# Tuning a nanobody against ribose 5-phosphate isomerase B

This site on bacterial ribose 5-phosphate isomerase B mixes greasy and charged chemistry. Methionine, leucine and isoleucine side chains lie among lysines and acidic residues, across a helix, neighbouring strands and their loops. A binder has to cover the nonpolar surface without stripping water from polar groups it cannot satisfy.

Target sequence: MIISIGSDHAGFKHKEEIKEILNKMGHKVLDMGTDNNDSCDYSVFAIKVAENVAMRLSDRGVLVCNTGIGMSIAANKVKGCYAALVRNNKDAFVSRHHNNSNIICFGAERNNPDEIKQMLEIWLNEEFDKGRHERRINLIKSYENNHFIGGSDE

Starting nanobody: QVQLVESGGRLVQTGGSLRLSCAASGDTFGIYVMGWFRQAPGKEREFVAAINWDNGDTYYADSVAGRFTISRDNAKNTVALQMNSLKPEDTAIYYCAAASVSRGLKFRAYWGQGTQVTVSS

Modelled complex:
């Protein structure tokens, strides 16, 4: 897959290691920055990655900041992006299987690169389960489009 | 505003070559990636190739890897797509695209009008 990646200064070293992990998995990585350890604004990189995913220039996105929280918030402002902040393998699995996430966010203070490698292996290979989960995601899509939010269970 | 204008689409024979060009004009300062997409009749628009404007790295869909080359022209804000070993399945409208962030953190995706490429048997 083509995967866009971004980080702020706190996530920079993790981002560089994740690029290598993804390349070894056979993915192509589109690096949106940052490109050094100098202090910078996480929202710029989150939105660049999310816009790439929304326009289908890349298949998935990976974002890293200190906690991952800010990255998740910023990326989710972009229509068509479903960013999941994950901290463990179960989060990575569920975010794909149930929530059809197309962007994954990590906290550099929360997970080391070996843990992130395991989570990425899960996240990149799990399929969306659909069924009732698809209907619930479609309510979010309807909200994004300013369509009427239809409130029935399946 | 950024305007993207493609050129170079035409009819070519299988195995032939073709070069597409895309010129970006207007407020181009904030462009950070440019690329090409294509849409065949009855199919969704699909990614073809991109170039990272900041570092020059290039990216290709698996279906065109080794046959197509994206490059920046010597002229500013122009990208080219060299298409070699063309196949009938490469027949599509080819769209230039750019992603930009401008002053005030306004993010925009821009699309050209498209140029038709037809590869005959």
């Amino acid at each position: 897959m083509i995967i866009s990646i971004g980080s702020d200064h706190a996530g920079f070293k993790h981002k560089e290691e994740i690029k290598e992990i993804l390349n070894k998995m056979g993915h192509k990585v589109l690096d949106m920055g940052t490109d050094n350890n100098d202090s910078c604004d996480y929202s710029v990189f989150a939105i660049k990655v999310a816009e790439n995913v929304a326009m289908r220039l890349s298949d998935r996105g990976v974002l890293v900041c200190n906690t991952g929280i800010g990255m998740s918030i910023a990326a989710n402002k972009v229509k068509g992006c479903y960013a999941a902040l994950v901290r463990n393998n179960k989060d990575a699995f569920v975010s794909r299987h149930h929530n059809n996430s197309n962007i994954i966010c990590f906290g550099a203070e929360r997970n080391n690169p070996d843990e992130i490698k395991q989570m990425l292996e899960i996240w990149l290979n799990e399929e969306f389960d659909k069924g009732r989960h698809e209907r619930r995601i479609n309510l979010i899509k309807s909200y994004e489009n300013n369509h009427f939010i239809g409130g029935s269970d399946e | 505003q950024v305007q993207l204008v493609e050129s170079g689409g035409r009819l070519v024979q299988t195995g032939g070559s073709l070069r597409l060009s895309c010129a970006a004009s207007g407020d181009t300062f904030g462009i950070y990636v440019m690329g090409w997409f294509r849409q065949a009749p009855g199919k969704e628009r699909e990614f073809v190739a991109a170039i990272n404007w900041d570092n020059g790295d290039t990216y290709y869909a698996d279906s065109v890897a080794g046959r197509f080359t994206i490059s920046r022209d010597n002229a500013k804000n122009t990208v080219a797509l060299q298409m070699n070993s063309l196949k009938p399945e490469d027949t599509a409208i080819y769209y230039c695209a750019a992603a930009s962030v401008s002053r005030g953190l306004k993010f925009r995706a821009y699309w050209g009008q498209g140029t038709q490429v037809t590869v005959s048997s």

All structures and binding effects here are computed, so however plausible they look, they remain unmeasured predictions. Residues are numbered sequentially along each chain, with no antibody scheme. Each variant is compared with the reference, the best design so far.

## A to G at position 109

The variant ranks about level with the starting design, which remains the reference. In the binder's CDR3, A109 rests against target M55, whereas glycine only grazes it. Binder V33 and A50 also lose contact with target L57. The alanine methyl apparently contributes little.

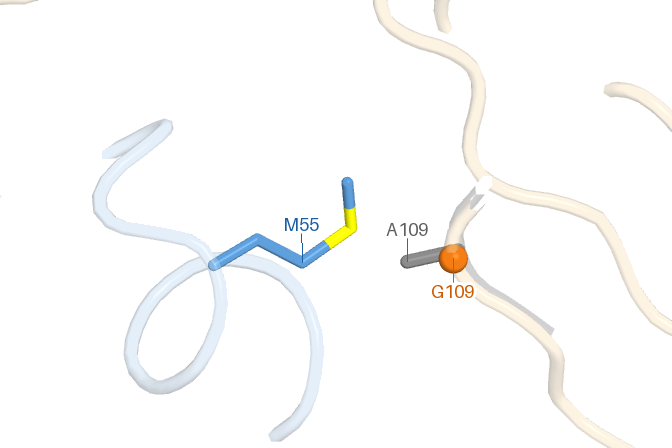
A to G at position 109 beside target M55, with the old side chain in gray, the new one in orange and target residues in blue. Throughout, dashed lines are the polar contacts of just the one model drawn; only those that persist from model to model count as bonds in the text.

## L to G at position 105

Predicted affinity falls. L105 in CDR3 lies against target V44, and with glycine there the complex cannot be modelled reliably. Losing a nonpolar side chain and loosening the loop could both contribute.

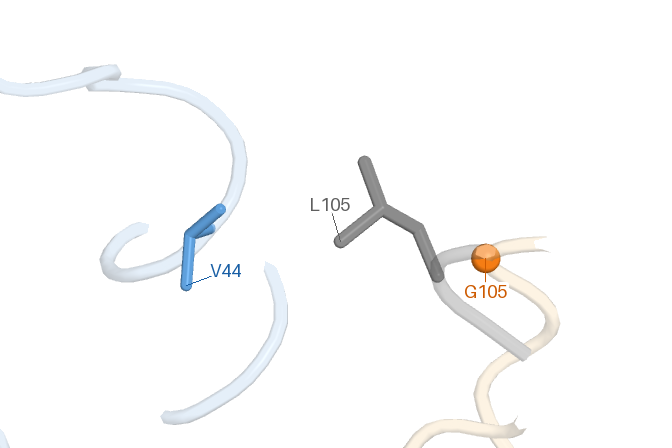
L to G at position 105, with target V44.

## A to W at position 109

This mutation ranks higher and is carried forward. Where alanine reaches only target M55, tryptophan covers M55 and L57 and hydrogen-bonds to target E51. An indole plausibly suits this spot by offering a broad nonpolar face along with an NH donor.

Elsewhere, binder D54 gains a salt bridge to target K48, while binder V33, F37 and F107 lose contact with target L57, R56 and E51, respectively.

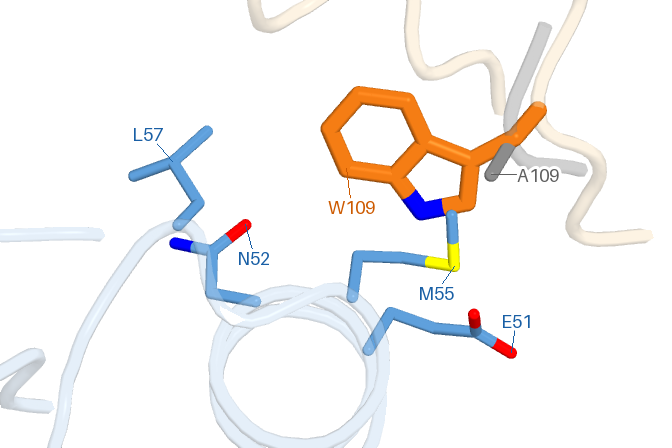
A to W at position 109, with target E51, N52, M55 and L57.

## Y to K at position 59

The variant ranks far worse. Y59 in CDR2 lies along a target strand, against V29 and L30, and hydrogen-bonds to the V29 backbone. Lysine leaves the binding mode uncertain, probably because a flexible, charged chain cannot replace a flat ring with a well-placed hydroxyl.

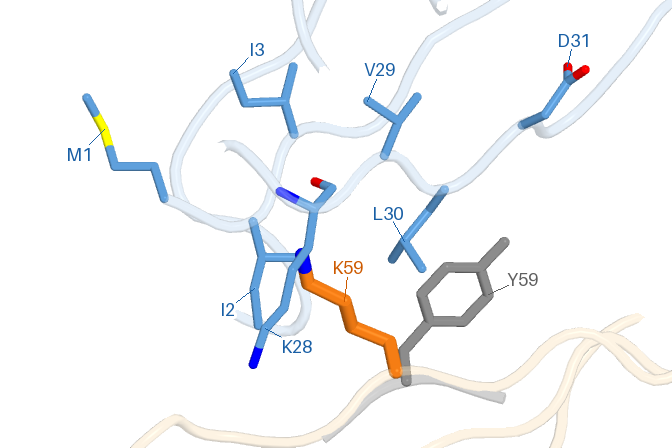
Y to K at position 59, laid onto the earlier design's pose, with target residues including I2, K28, V29 and L30.

## D to Q at position 54

The modelled interaction gets much stronger, and this variant becomes the reference. D54 in CDR2 forms a salt bridge with target K48, while glutamine holds no consistent contact with the target. Binder F37 picks up target M55, and binder Y59 picks up target I2.

The contacts at position 54 do not explain the gain. Perhaps the carboxylate costs more in lost hydration, or in repulsion from nearby target D35, than its salt bridge repays.

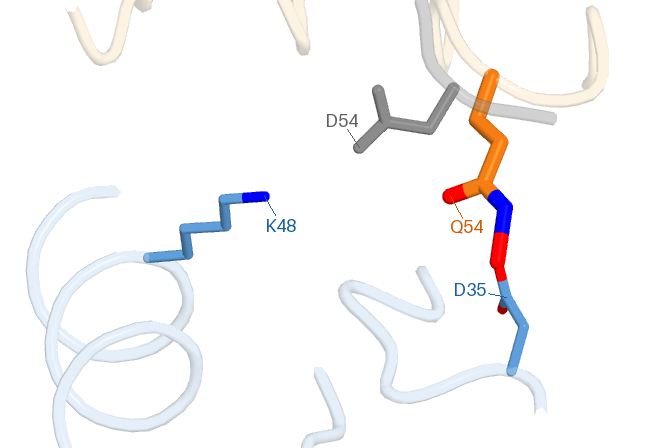
D to Q at position 54, with target D35 and K48.

## W to T at position 109

Predicted affinity falls sharply. Threonine still touches target M55, as tryptophan does in this reference. Binder V33 shifts from target M32 to L57, and binder F107 loses target K48. Merely reaching M55 seems insufficient, and the small side chain probably covers much less of the surface around it.

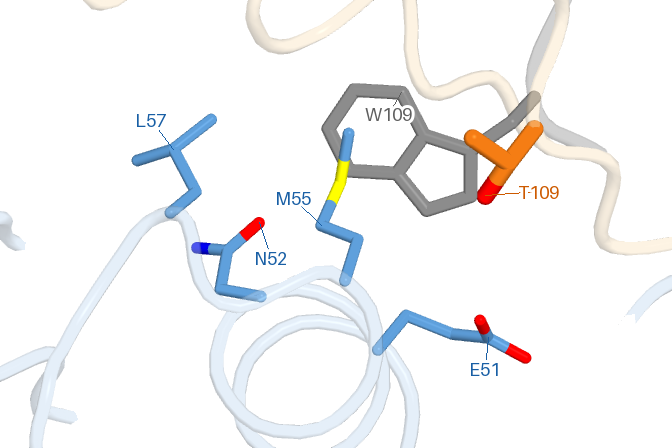
W to T at position 109, with target E51, N52, M55 and L57.

## Y to F at position 32

This variant underperforms badly in silico. Y32 in CDR1 sits against target M32 and K48, and phenylalanine yields no dependable arrangement of the complex. Only a hydroxyl is removed, which suggests that polarity at the ring's edge matters. Y32 shows no hydrogen bond to the target, however, so the contacts leave the size of the loss unexplained.

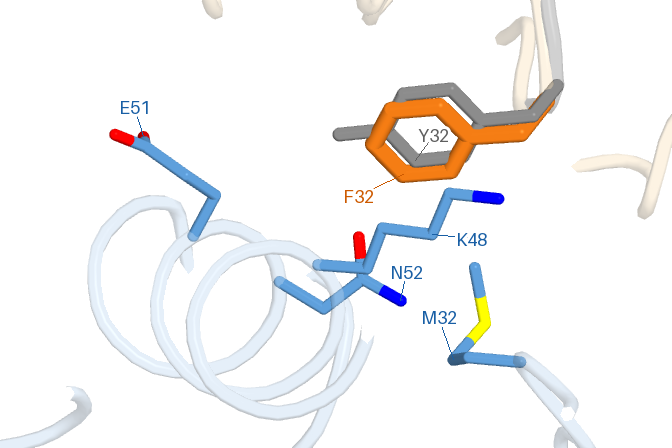
Y to F at position 32, with target M32, K48, E51 and N52.

## Q to E at position 54

Glutamate ranks lower than the reference. It brushes target K48, where glutamine has no steady partner, and binder F47 loses target I2. The two side chains are nearly the same shape, so charge is the likely cause. Both acids now trail the neutral amide here, despite the lysine within reach.

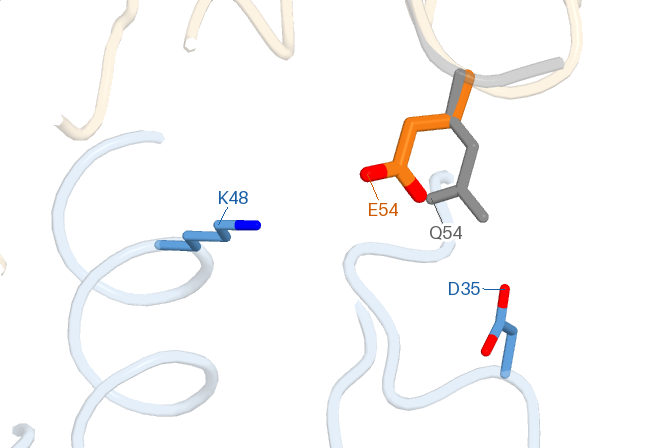
Q to E at position 54, with target D35 and K48.

## F to T at position 107

The modelled interaction gets much weaker. F107 in CDR3 spans V44, I47 and K48 on the target helix, while threonine touches I47 and E51. New contacts from binder V101 to target K48 and from binder W109 to target L57 do not compensate. The ring likely covers the helix's nonpolar surface in a way that a short, polar side chain cannot.

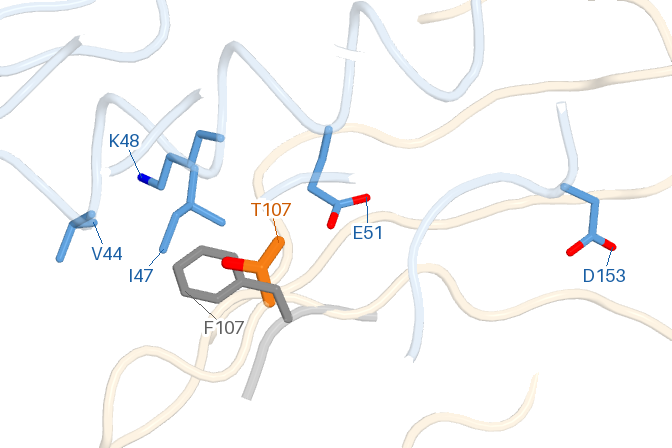
F to T at position 107, with target residues including V44, I47, K48 and E51.

## Y to L at position 32

Leucine ranks far lower. Tyrosine's contacts with target M32 and K48 give way to a complex with no trustworthy placement. Taken with the phenylalanine result, this suggests that hydrophobicity alone does not satisfy the position.

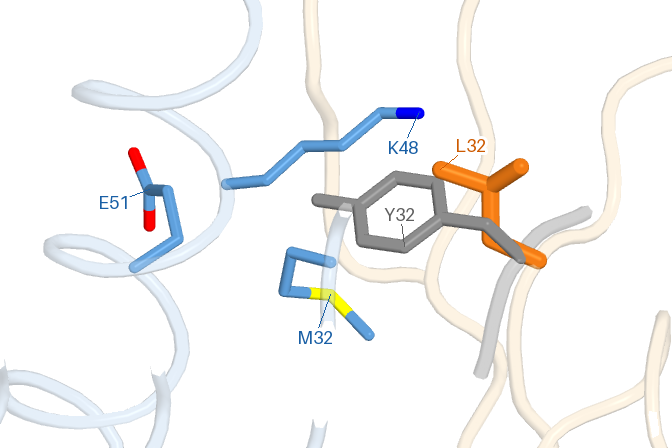
Y to L at position 32, overlaid on the earlier design's pose, with target M32, K48 and E51.

## A to F at position 50

Predicted affinity drops steeply. The methyl of A50 in CDR2 meets target L57, and with phenylalanine the binder finds no well-defined position. The space beside L57 may be too tight for a ring.

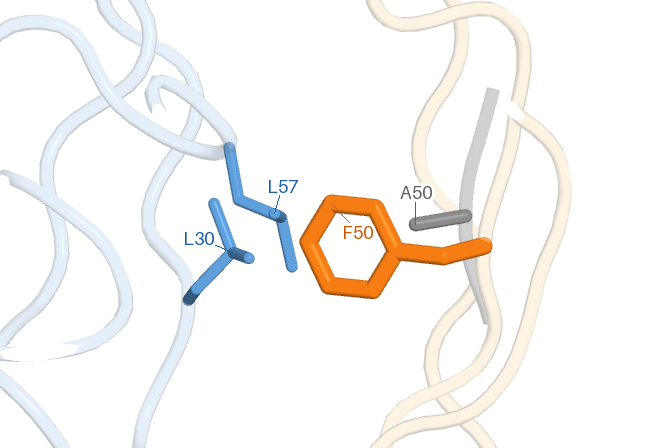
A to F at position 50, with target L30 and L57.

## V to F at position 33

The mutation ranks far worse. V33 in CDR1 touches target M32, and phenylalanine reaches both M32 and L57. Meanwhile, binder A50, N52 and Y59 lose target L57, L30 and I2, respectively. The larger side chain appears to gain its own contact by displacing CDR2.

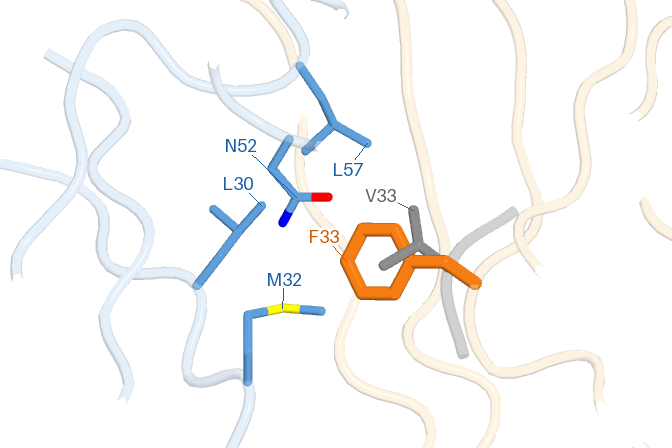
V to F at position 33, with target L30, M32, N52 and L57.

## W to E at position 109

In silico, glutamate underperforms by a wide margin. It keeps the contact with target M55, but puts a charge beside that nonpolar residue and near target E51. Binder V33 trades target M32 for L57, and binder F37 gains target R56, while binder A50 and Y59 lose target L57 and K28, respectively. Since neutral threonine also fares poorly, loss of the indole may matter more than the charge.

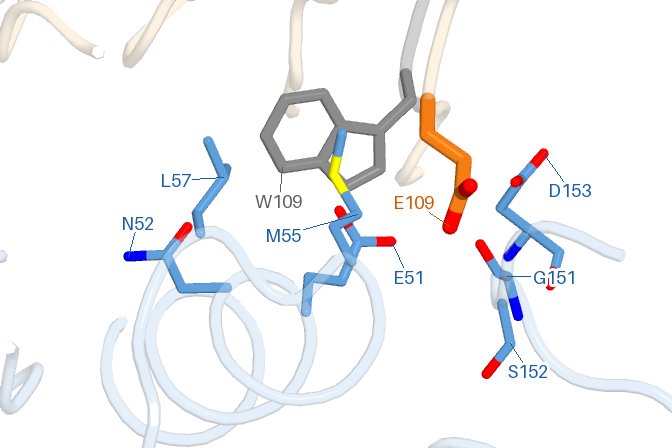
W to E at position 109, with target residues including E51, M55, L57 and D153.

## Y to W at position 32

Predicted affinity rises, making this variant the reference. Tryptophan keeps tyrosine's contacts with target M32 and K48, extends to target E51 and hydrogen-bonds to target N52. Binder W109 regains its hydrogen bond to target E51, binder V33 moves from target M32 to L57, and binder F107 loses target K48.

Tyrosine and tryptophan both pair an aromatic ring with a hydrogen-bond donor. That combination may be what separates them from phenylalanine and leucine on this partly polar patch.

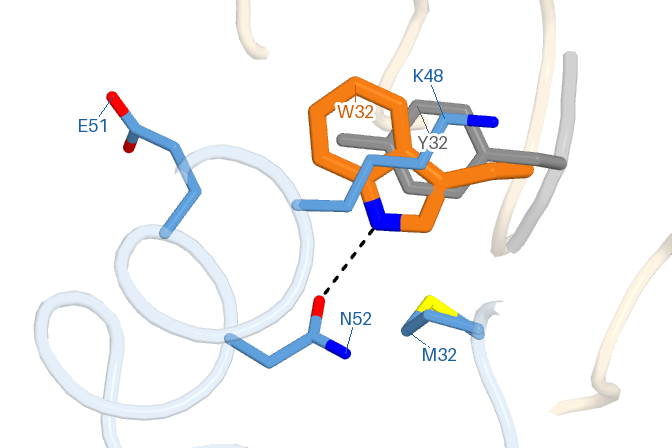
Y to W at position 32, with target M32, K48, E51 and N52.

## N to T at position 52

This variant ranks far below the reference. The binder's N52, in CDR2, touches target L30 and hydrogen-bonds to the backbone of target D31. Threonine keeps the L30 contact but loses the bond, probably because its hydroxyl cannot reach as far as the amide.

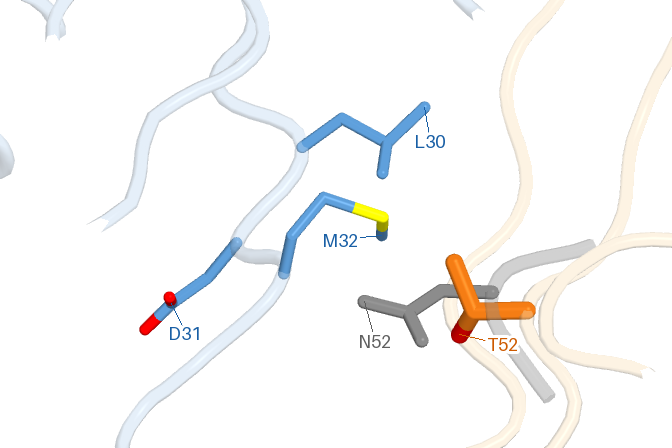
N to T at binder position 52, with target L30, D31 and M32.

## The resulting design

The best design carries three mutations: Y to W at position 32, D to Q at position 54 and A to W at position 109. It ranks far higher than the start, and its interface is predicted with confidence.

Final sequence: QVQLVESGGRLVQTGGSLRLSCAASGDTFGIWVMGWFRQAPGKEREFVAAINWQNGDTYYADSVAGRFTISRDNAKNTVALQMNSLKPEDTAIYYCAAASVSRGLKFRWYWGQGTQVTVSS

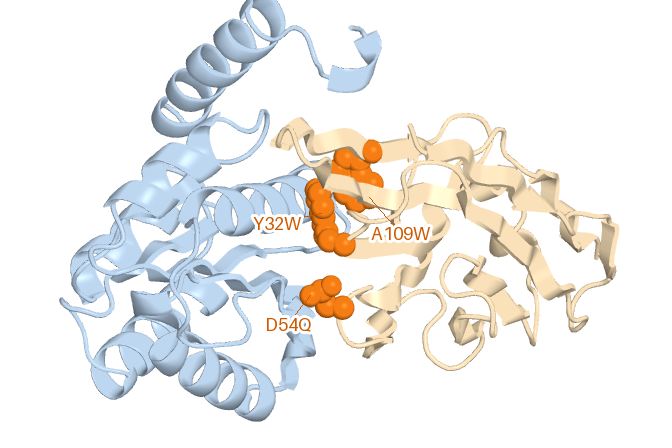
The whole final complex, with the target in pale blue, the binder in pale orange and the mutated side chains as orange spheres.

## What this target wants from a binder

The predictions favor large aromatics along the target helix. Tryptophans at binder positions 32 and 109 cover target M32 and M55 while hydrogen-bonding to target N52 and E51, respectively. Binder F107 covers target V44 and I47, and leucine is preferred to glycine at position 105.

Along the target strand, the models favor side chains that bond to the backbone: binder Y59 to target V29, and binder N52 to target D31. Positions 33 and 50 do better small, as valine and alanine beside target L57, and position 54 does best with neutral glutamine. In the framework, F37, F47 and W111 add nonpolar contacts and E44 pairs with target R56, though no variant tests their importance.

The predictions argue against an acid at 54, even one that forms a salt bridge, and against bulky rings at 33 or 50. They also disfavor purely nonpolar residues at 32, smaller replacements at 107 or 109, and mutations that give up the backbone hydrogen bonds from 52 and 59.